# Substitutions in a minibinder against an NADPH-dependent FMN reductase-like protein

The target is an NADPH-dependent FMN reductase-like domain-containing protein from Micrococcales.

Target sequence: MTNWTARLAVISGGLSEESSTHRLAQLLCDAVVESAREQGGEVVVQRIDLRALAHDITTASLTRFAPPALADAYEVLGAADAVVAVTPTYKASFTGLFKSFWDATADGVLSGVPVIVGATGGSTRHSLVTDTALRPLFAYMKALVMPTAVYASPDDWAGRGLEARASEAADELTQQLERGLGGADVAVNGSSEARSSKVEEAPRTSSKSFRTLADTRNRARDPFVAVPTMEEMLRG

Starting binder: NIGLTIFKYAVYKLKVLAMRYPKDFQRKAKRLYRRYKALYNRVAARGGKMTEADKKELFEIYQEFQRLLQEYKELAAQ

Predicted complex (target, then binder):
């Protein structure tokens, strides 16, 4: 029985078909799916491959108008309950393509949304890029950035440490998902007790039925504050 | 045009939120989204330029959006 369902947007900024960035994004995605299942949750994964959108992202930057495929990706992002965002490390930072994707998003799209940030690089010397570049970017967008960020260099794939760190980040994120779906009596009782510790049937209270995390986030963010006026839409 | 893109997101979110309500409201929200998506794609095919017919269609979509948003608020208050 599934206690909650969440939409996870997985954004990968990998610039080649065999990118280690895609591999890290998949590792984090798998960790989130597994962590959610352990808590009685189900995750619907939607992947956004920035390489496939690269020309559209450039077009949007130049014209201030998102081509249809990119606009569809922003809709996926806006409906997401949580985000995994991974970039290669270029020049000690995220890539220009990664930044340009985020530059064209609507204000508030990530407000209050749990985000795992990750990066790949050629050496461990840049392992702090997640804190020096990624965390400030997502904090500016008011995302709930998970305390554990994941950096992967080639040597990191040889051991078990990368999987352990991915699991740690995933647990942080799914804990936020569970808190967002439940009322105080179900999710927030100050304990990490799983729903499986309850032997009773579904709650019989007069309180509202359980909601998806997307519904909870939308209510908290007031999804319609940023609706443009006709004048703004016609100004072109 | 960033306003058109932001509005596409707003109409999409109304469709998503409508899924929790009676099917007649869901159908209205889905139809509005499809109508706006069609307009958005036509404008995109013209490089973002709107004809006068496009502007009239946008105005009608906007009015319907405001009406459905009000209906959503009333349903959510129950």
């Amino acid at each position: 029985m599934t206690n909650w369902t969440a939409r996870l947007a997985v954004i990968s900024g990998g610039l080649s078909e065999e990118s280690s960035t895609h591999r890290l994004a998949q590792l984090l995605c798998d960790a989130v799916v597994e962590s959610a299942r352990e808590q009685g949750g189900e995750v619907v994964v939607q992947r956004i491959d920035l390489r496939a959108l690269a020309h559209d992202i450039t077009t949007a930057s130049l014209t201030r108008f998102a081509p249809p495929a990119l606009a569809d990706a922003y809709e996926v992002l806006g409906a997401a309950d949580a985000v995994v965002a991974v970039t290669p490390t270029y020049k000690a930072s995220f890539t220009g393509l990664f930044k340009s994707f985020w530059d064209a998003t609507a204000d508030g799209v990530l407000s209050g949304v749990p985000v795992i940030v990750g990066a790949t690089g050629g050496s461990t010397r840049h392992s702090l890029v997640t804190d020096t570049a990624l965390r400030p970017l997502f904090a500016y967008m008011k995302a709930l950035v998970m305390p554990t960020a994941v950096y992967a260099s080639p040597d990191d794939w040889a051991g078990r440490g990368l999987e352990a760190r991915a699991s740690e980040a995933a647990d942080e994120l799914t804990q936020q998902l569970e808190r967002g779906l439940g009322g105080a009596d179900v999710a927030v009782n100050g304990s990490s007790e799983a729903r499986s510790s309850k032997v009773e049937e579904a709650p019989r209270t007069s309180s509202k039925s359980f909601r998806t995390l997307a519904d909870t986030r939308n209510r908290a963010r007031d999804p319609f504050v940023a609706v443009p006026t006709m004048e703004e839409m016609l100004r072109g | 045009n960033i306003g058109l893109t932001i509005f596409k997101y707003a109409v999409y979110k109304l469709k998503v939120l409508a899924m929790r309500y009676p099917k007649d409201f869901q159908r209205k929200a889905k139809r509005l989204y499809r109508r706006y998506k069609a307009l958005y794609n036509r404008v995109a095919a013209r490089g973002g330029k709107m004809t006068e017919a496009d502007k009239k269609e946008l105005f009608e979509i906007y009015q319907e959006f405001q009406r459905l948003l009000q209906e959503y608020k009333e349903l959510a208050a129950q």

Nothing here was measured in a lab: every structure is a prediction, and every effect is judged from the computed interface.

## Leucine 4 to glutamate

Leu4, in the binder's first helix, rests against the target's Phe65 and Met233. With glutamate here, the modelled interface deteriorates. The mutant cannot be placed reliably on the target, probably because a charge is costly to bury between two hydrophobic side chains.

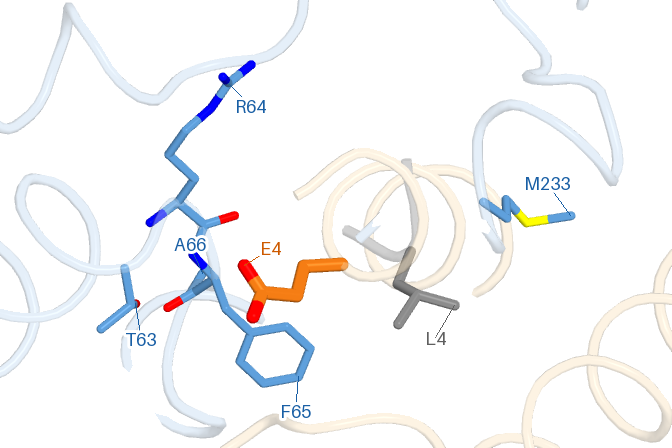
Leucine 4 (gray) to glutamate (orange), overlaid on the earlier pose, with target residues including Phe65 and Met233 in blue. Here and below, any dashes link polar atoms that lie close in one sampled model; only those that persist from model to model count as bonds in the text.

## Alanine 44 to lysine

In the second helix, the binder's Ala44 touches target Phe65 and Pro68. The lysine mutant is a poorer predicted binder than the start. It has no dependable pose, and a likely reason is that a spot suited to a methyl group cannot take a long, charged chain.

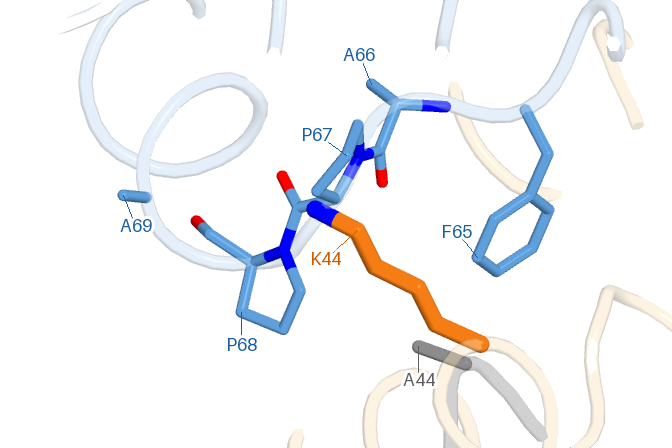
Alanine 44 to lysine, superimposed on the earlier pose beside target Phe65 and Pro68.

## Leucine 58 to isoleucine

Leu58, in the binder's third helix, meets target Met230 and Met233. Isoleucine scores about level with the start, which remains the working design. The new side chain keeps Met230 and trades Met233 for Leu234, while binder Asn1 gains a hydrogen bond to the backbone of target Arg235. One hydrophobic contact seems to stand in for another.

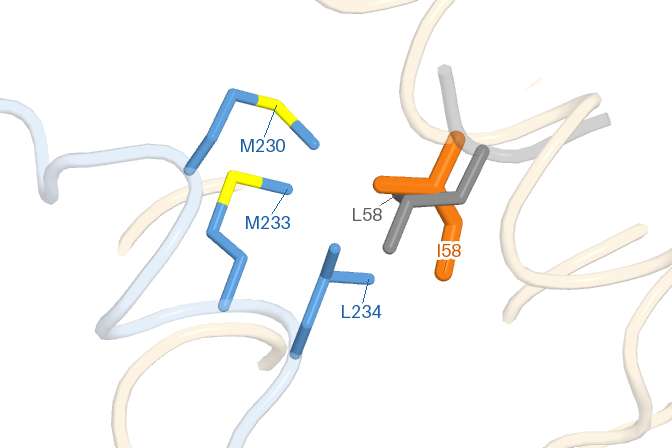
Leucine 58 to isoleucine, with target Met230, Met233 and Leu234.

## Tyrosine 9 to threonine

Tyr9, in the binder's first helix, lies against target Gly78 and hydrogen bonds to its backbone. Threonine is expected to reduce affinity. No reliable complex emerges; perhaps this short, polar residue gives up the tyrosine's contacts and offers little hydrophobic packing in return.

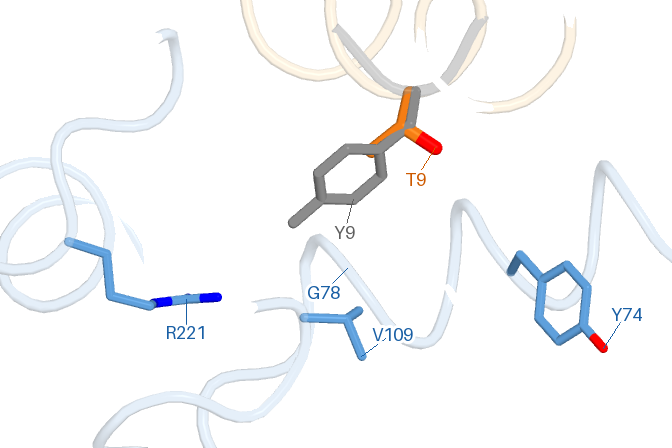
Tyrosine 9 to threonine, overlaid on the earlier pose near target Tyr74 and Gly78.

## Isoleucine 6 to histidine

On the same helix, Ile6 contacts the target's Ala106 and Pro228. With histidine, the modelled interface improves greatly, and this mutant becomes the working design.

His6 keeps those partners, adds target Thr105, and hydrogen bonds to the backbone of Ala104 and Ala106. That plausibly explains the gain, since an imidazole ring can both pack against a loop and pair with its exposed backbone groups, whereas isoleucine can only pack. Other contacts shift too. Binder Asn1 gains contacts with target Met233 and Arg235, and binder Ile2 with target Arg64, while binder Tyr9 leaves target Gly78 and binder Lys37 loses its salt bridge to target Asp72.

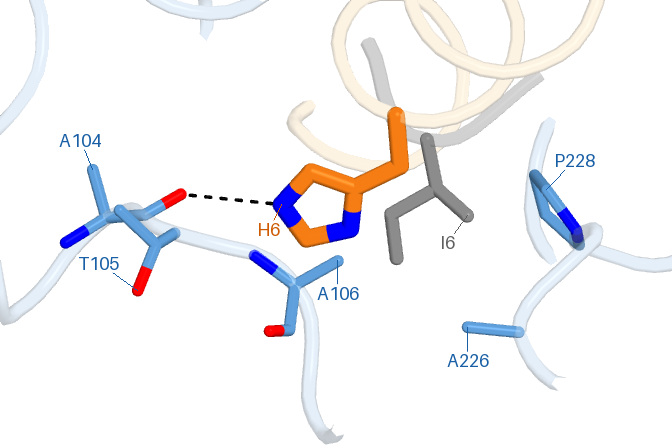
Isoleucine 6 to histidine, with target Ala104, Thr105, Ala106 and Pro228.

## Alanine 10 to lysine

Ala10, a turn further along the binder's first helix, only grazes target Phe224 and Val227. The lysine mutant scores below the working design, so alanine stays.

Lys10 lies against target Val227 and hydrogen bonds to the backbone of Pro223, and binder Tyr62 gains a bond to the backbone of target Pro228. However, binder His6 loses Pro228, and binder Tyr9 loses a bond to the backbone of target Ala106. In this sequence, the losses may outweigh the gains.

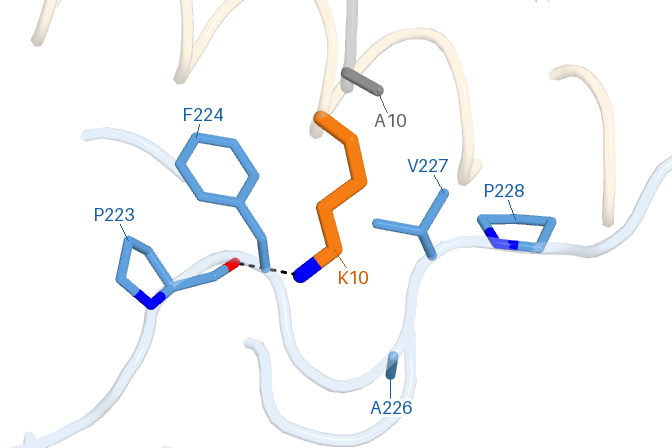
Alanine 10 to lysine, with target Pro223, Phe224 and Val227.

## Leucine 4 to phenylalanine, histidine 6 to serine and valine 43 to alanine

Binder Leu4 touches target Phe65 and Met233, His6 holds the target loop around Ala106, and Val43 reaches target Phe65 from the second helix. Changing all three gives a far poorer predicted binder, with no trustworthy pose. Phenylalanine may crowd its site while serine and alanine leave gaps, but this mutant cannot separate those effects.

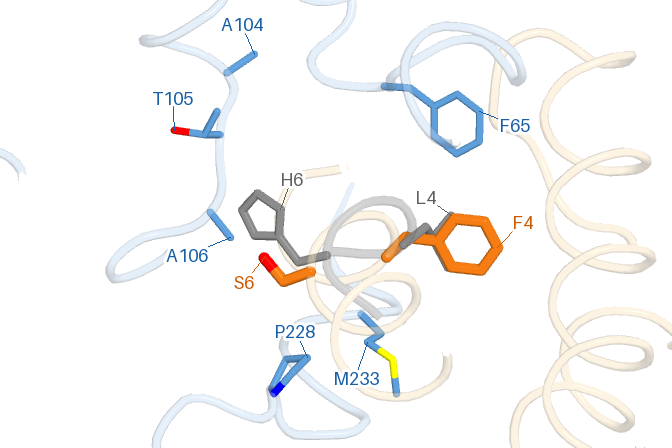
Histidine 6 to serine and leucine 4 to phenylalanine, with target Phe65, Ala104, Ala106 and Met233.

## Tyrosine 62 to leucine

From the third helix, binder Tyr62 leans on target Met230 and Met233. Leucine is expected to reduce affinity sharply, and the prediction no longer settles on a binding mode. Methionines often pack well against aromatic rings, and the smaller leucine probably cannot supply the same broad surface.

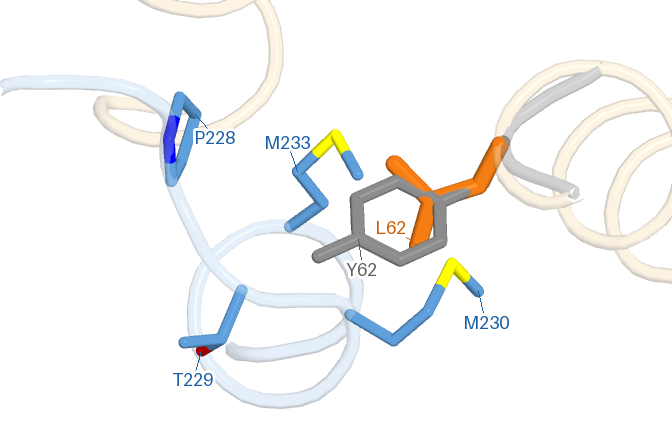
Tyrosine 62 to leucine, superimposed on the earlier pose with target Met230 and Met233.

## Phenylalanine 65 to arginine

The binder's own Phe65, in the third helix, sits against target Phe224 and Val227. With arginine, the modelled interface deteriorates severely.

Arg65 makes only glancing contact with target Pro223 and Val227. Binder Lys73 picks up target Phe224, but the binder's N-terminal region loosens: Ile2 stops packing against target Arg64, and Thr5 and His6 lose bonds to the backbone of target Ala66 and Ala104, respectively. A charged group appears to be a poor replacement for the ring on this hydrophobic patch.

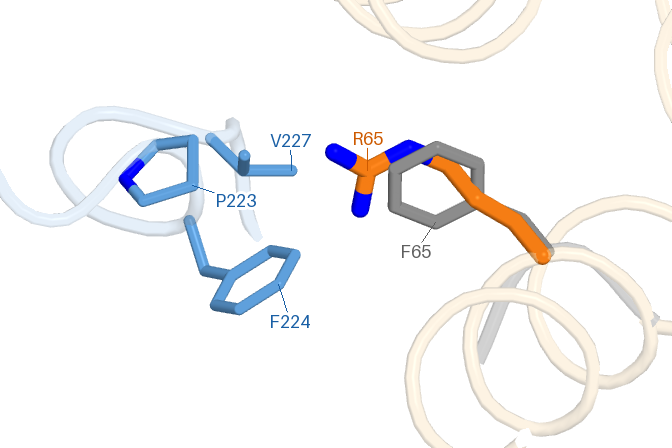
Binder phenylalanine 65 to arginine, with the old binder overlaid on the new pose near target Pro223, Phe224 and Val227.

## Phenylalanine 7 to glutamine, alanine 10 to aspartate and lysine 37 to methionine

In the binder's first helix, Phe7 nestles against target Val227, Pro228 and Met233, and Ala10 brushes target Phe224 and Val227. Lys37, in the second helix, has no consistent partner. This mutant scores far below the working design and lacks a reliable pose. Putting polar and charged groups against a hydrophobic stretch is a plausible cause, though none of these substitutions is tested alone.

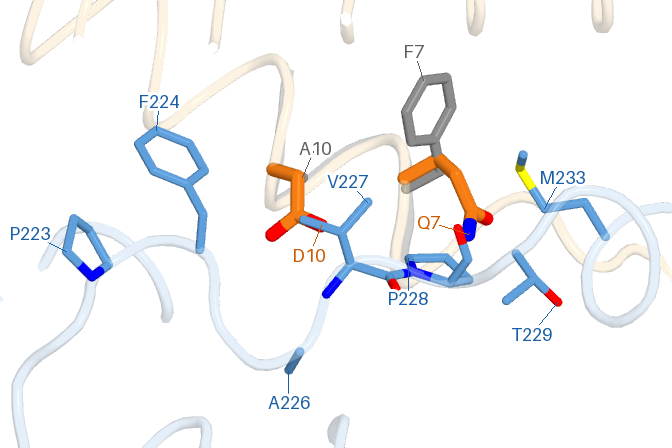
Phenylalanine 7 to glutamine and alanine 10 to aspartate, overlaid on the earlier pose with target Phe224, Val227, Pro228 and Met233.

## Histidine 6 to isoleucine, tyrosine 12 to lysine and tyrosine 40 to leucine

Binder His6 bonds to the target backbone at Ala104 and Ala106, and Tyr12, on the same helix, covers target Glu75 and Ala79. Tyr40, in the second helix, touches target Phe65 and Ala71 and bonds to the backbone of Ala66. Together, the substitutions are expected to reduce affinity greatly.

The binder's placement becomes uncertain. Returning to isoleucine undoes an earlier gain and probably contributes, but the cost of replacing either tyrosine is unknown.

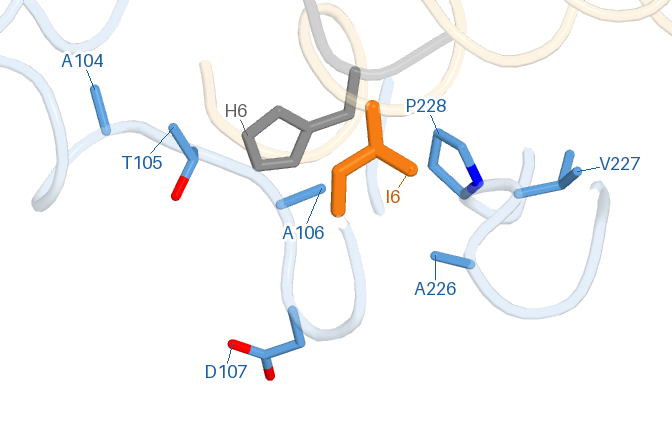
Histidine 6 to isoleucine, superimposed on the earlier pose beside target Ala104, Thr105 and Ala106.

## Tyrosine 40 to tryptophan, leucine 58 to valine and leucine 69 to tyrosine

Binder Tyr40 engages target Phe65, Ala66 and Ala71. In the third helix, Leu58 meets target Met230 and Met233, and Leu69 meets target Phe224. The result is a much poorer predicted binder with no well-defined complex. All three positions stay aromatic or aliphatic, which suggests that size and shape matter, although no single substitution can be blamed.

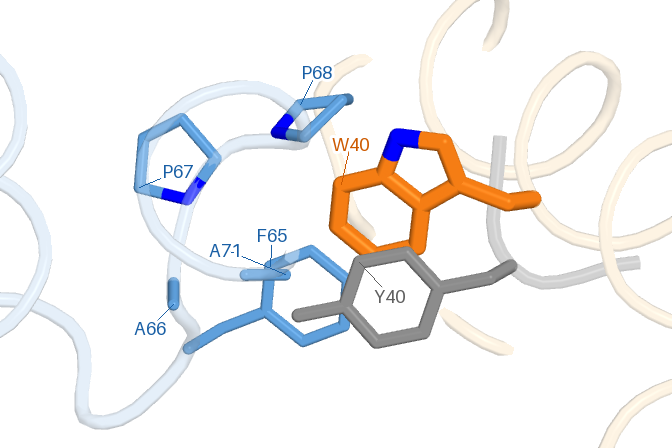
Tyrosine 40 to tryptophan, overlaid on the earlier pose with target Phe65, Ala66 and Ala71.

## Isoleucine 2 to glutamate

Ile2, in the binder's N-terminal loop, lies along target Arg64, and their backbones share a hydrogen bond. Glutamate scores far below the working design. A salt bridge with the arginine might seem attractive, but no convincing pose appears. Nonpolar packing may be worth more here than an opposite charge.

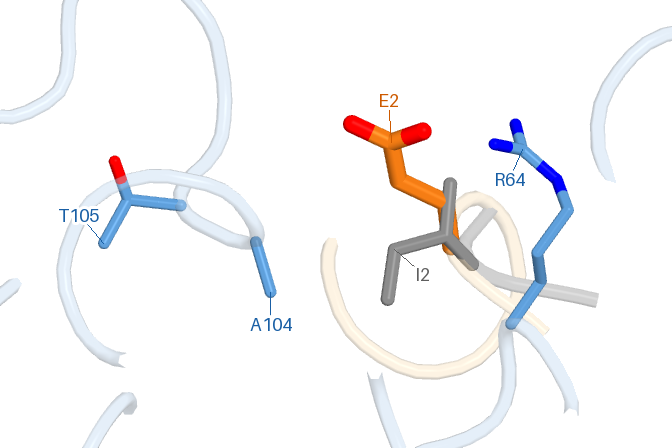
Isoleucine 2 to glutamate, superimposed on the earlier pose near target Arg64, Ala104 and Thr105.

## Valine 43 to alanine

Binder Val43, which touches target Phe65 from the second helix, now changes on its own. The modelled interface deteriorates badly, leaving no reliable pose. Alanine is probably too short to cover the target's ring. This substitution could therefore account for much of the loss in the earlier triple mutant, without clearing the other two.

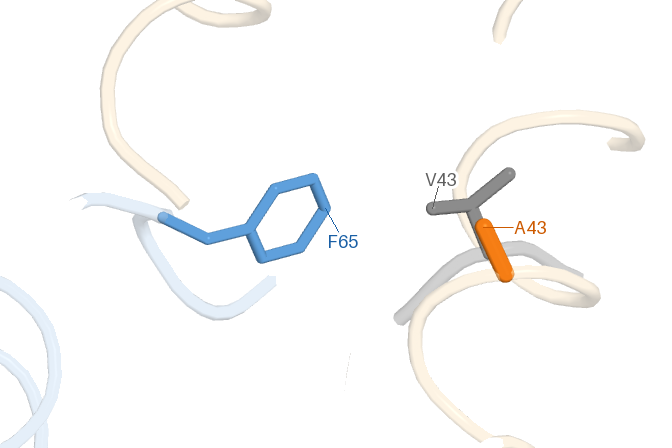
Valine 43 to alanine, overlaid on the earlier pose beside target Phe65.

## Tyrosine 9 to valine

In the working design, binder Tyr9 contacts target Tyr74, Ala106 and Val109 and bonds to the Ala106 backbone. Valine is expected to enhance affinity, and it is carried forward alongside His6.

Val9 sits against target Tyr74 and Glu75, and binder Lys13 gains contact with target Gly78. Threonine, of nearly the same shape, scored below tyrosine earlier, so valine's fully nonpolar side chain may be the difference. That mutant still had Ile6, however, so the background could matter too.

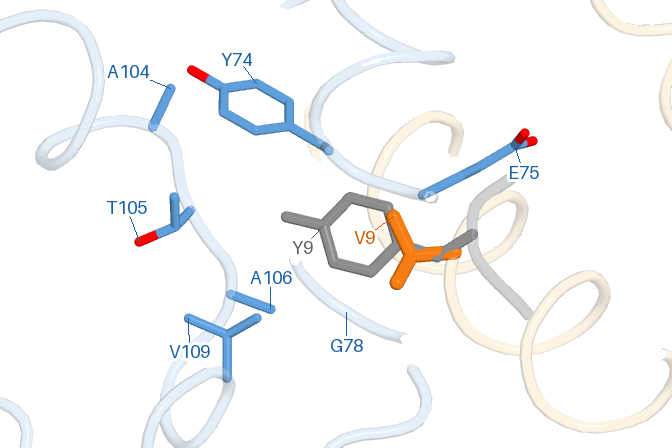
Tyrosine 9 to valine, with target Tyr74, Glu75, Gly78 and Ala106.

## Isoleucine 2 to methionine, lysine 8 to leucine and alanine 10 to lysine

Binder Ile2 pairs with target Arg64. In the first helix, Lys8 touches target Ala71 and forms salt bridges with Asp72 and Glu75, while Ala10 skims target Phe224 and Val227. The mutant is a better predicted binder and becomes the working design.

Met2 spreads over target Arg64, Phe65 and Ala66, and Leu8 rests on target Glu75. Lys10 touches target Val227 and bonds to the backbone of Pro223 and Val225. Binder Lys37 takes over the salt bridges to Asp72 and Glu75, which may compensate for losing Lys8. Meanwhile, binder His6, Val9 and Lys13 lose packing against target Pro228, Glu75 and Gly78, respectively.

Lys10 was unfavorable alone, when Tyr9 was present. It may suit its new neighbors, or the other substitutions may outweigh its cost, so the credit belongs to the set.

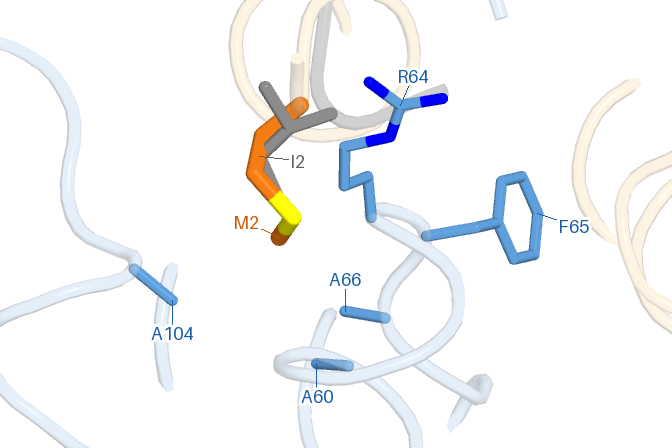
Isoleucine 2 to methionine, with target Arg64, Phe65 and Ala66.

## Leucine 4 to tyrosine

Binder Leu4 still bridges target Phe65 and Met233. Tyrosine scores far below the working design, so leucine stays.

Tyr4 keeps Phe65 but loses Met233. Binder His6 also loses its bond to target Ala106, and binder Val16 and Met50 part from target Arg7 and Leu234, respectively. The larger ring may shift the whole binder. Taken with the glutamate mutant and, less directly, the phenylalanine one, this suggests a site for a medium-sized aliphatic residue.

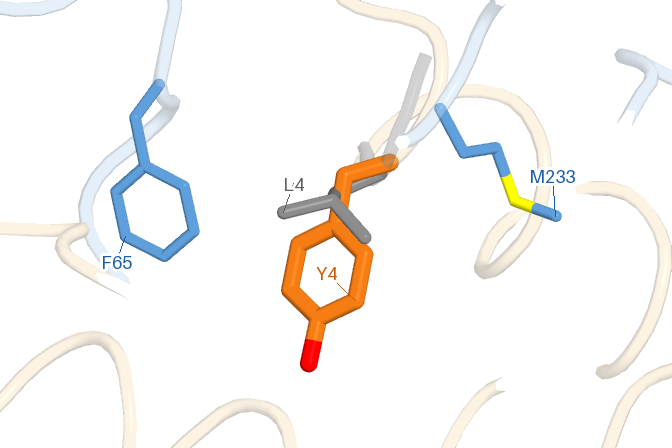
Leucine 4 to tyrosine, with target Phe65 and Met233.

## The final design and what this target wants

The best design carries Met2, His6, Leu8, Val9 and Lys10. It is a far better predicted binder than the start, with a confidently modelled interface.

Final sequence: NMGLTHFLVKVYKLKVLAMRYPKDFQRKAKRLYRRYKALYNRVAARGGKMTEADKKELFEIYQEFQRLLQEYKELAAQ

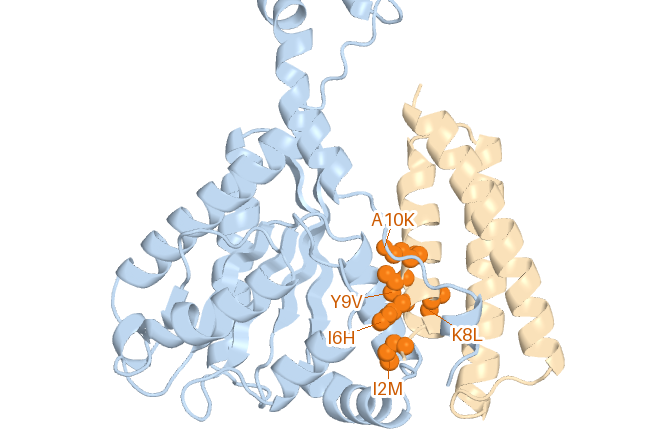
The whole final complex, with the target in pale blue, the binder in pale orange and the side chains that differ from the start as orange spheres.

The predictions favor closely fitted hydrophobic packing in two regions. Around target Phe65, they favor leucine at binder position 4, valine at 43 and a small residue at 44, alongside Tyr40. Along the target's Phe224 to Leu234 stretch, they favor aromatic rings at binder positions 62 and 65 and either leucine or isoleucine at 58. Binder Phe7 and Leu69 also line this stretch, though, like Tyr40, they are changed only in combinations.

The clearest gain comes from histidine at binder position 6, which bonds to the target backbone at Ala104 and Ala106. With it in place, the predictions prefer a compact, nonpolar valine at 9, and then Met2, Leu8 and Lys10 as a group, with binder Lys37 serving target Asp72 and Glu75. They disfavor glutamate at binder positions 2 and 4, long positive side chains at 44 and 65, a bulky ring at 4, and smaller side chains at 43 and 62.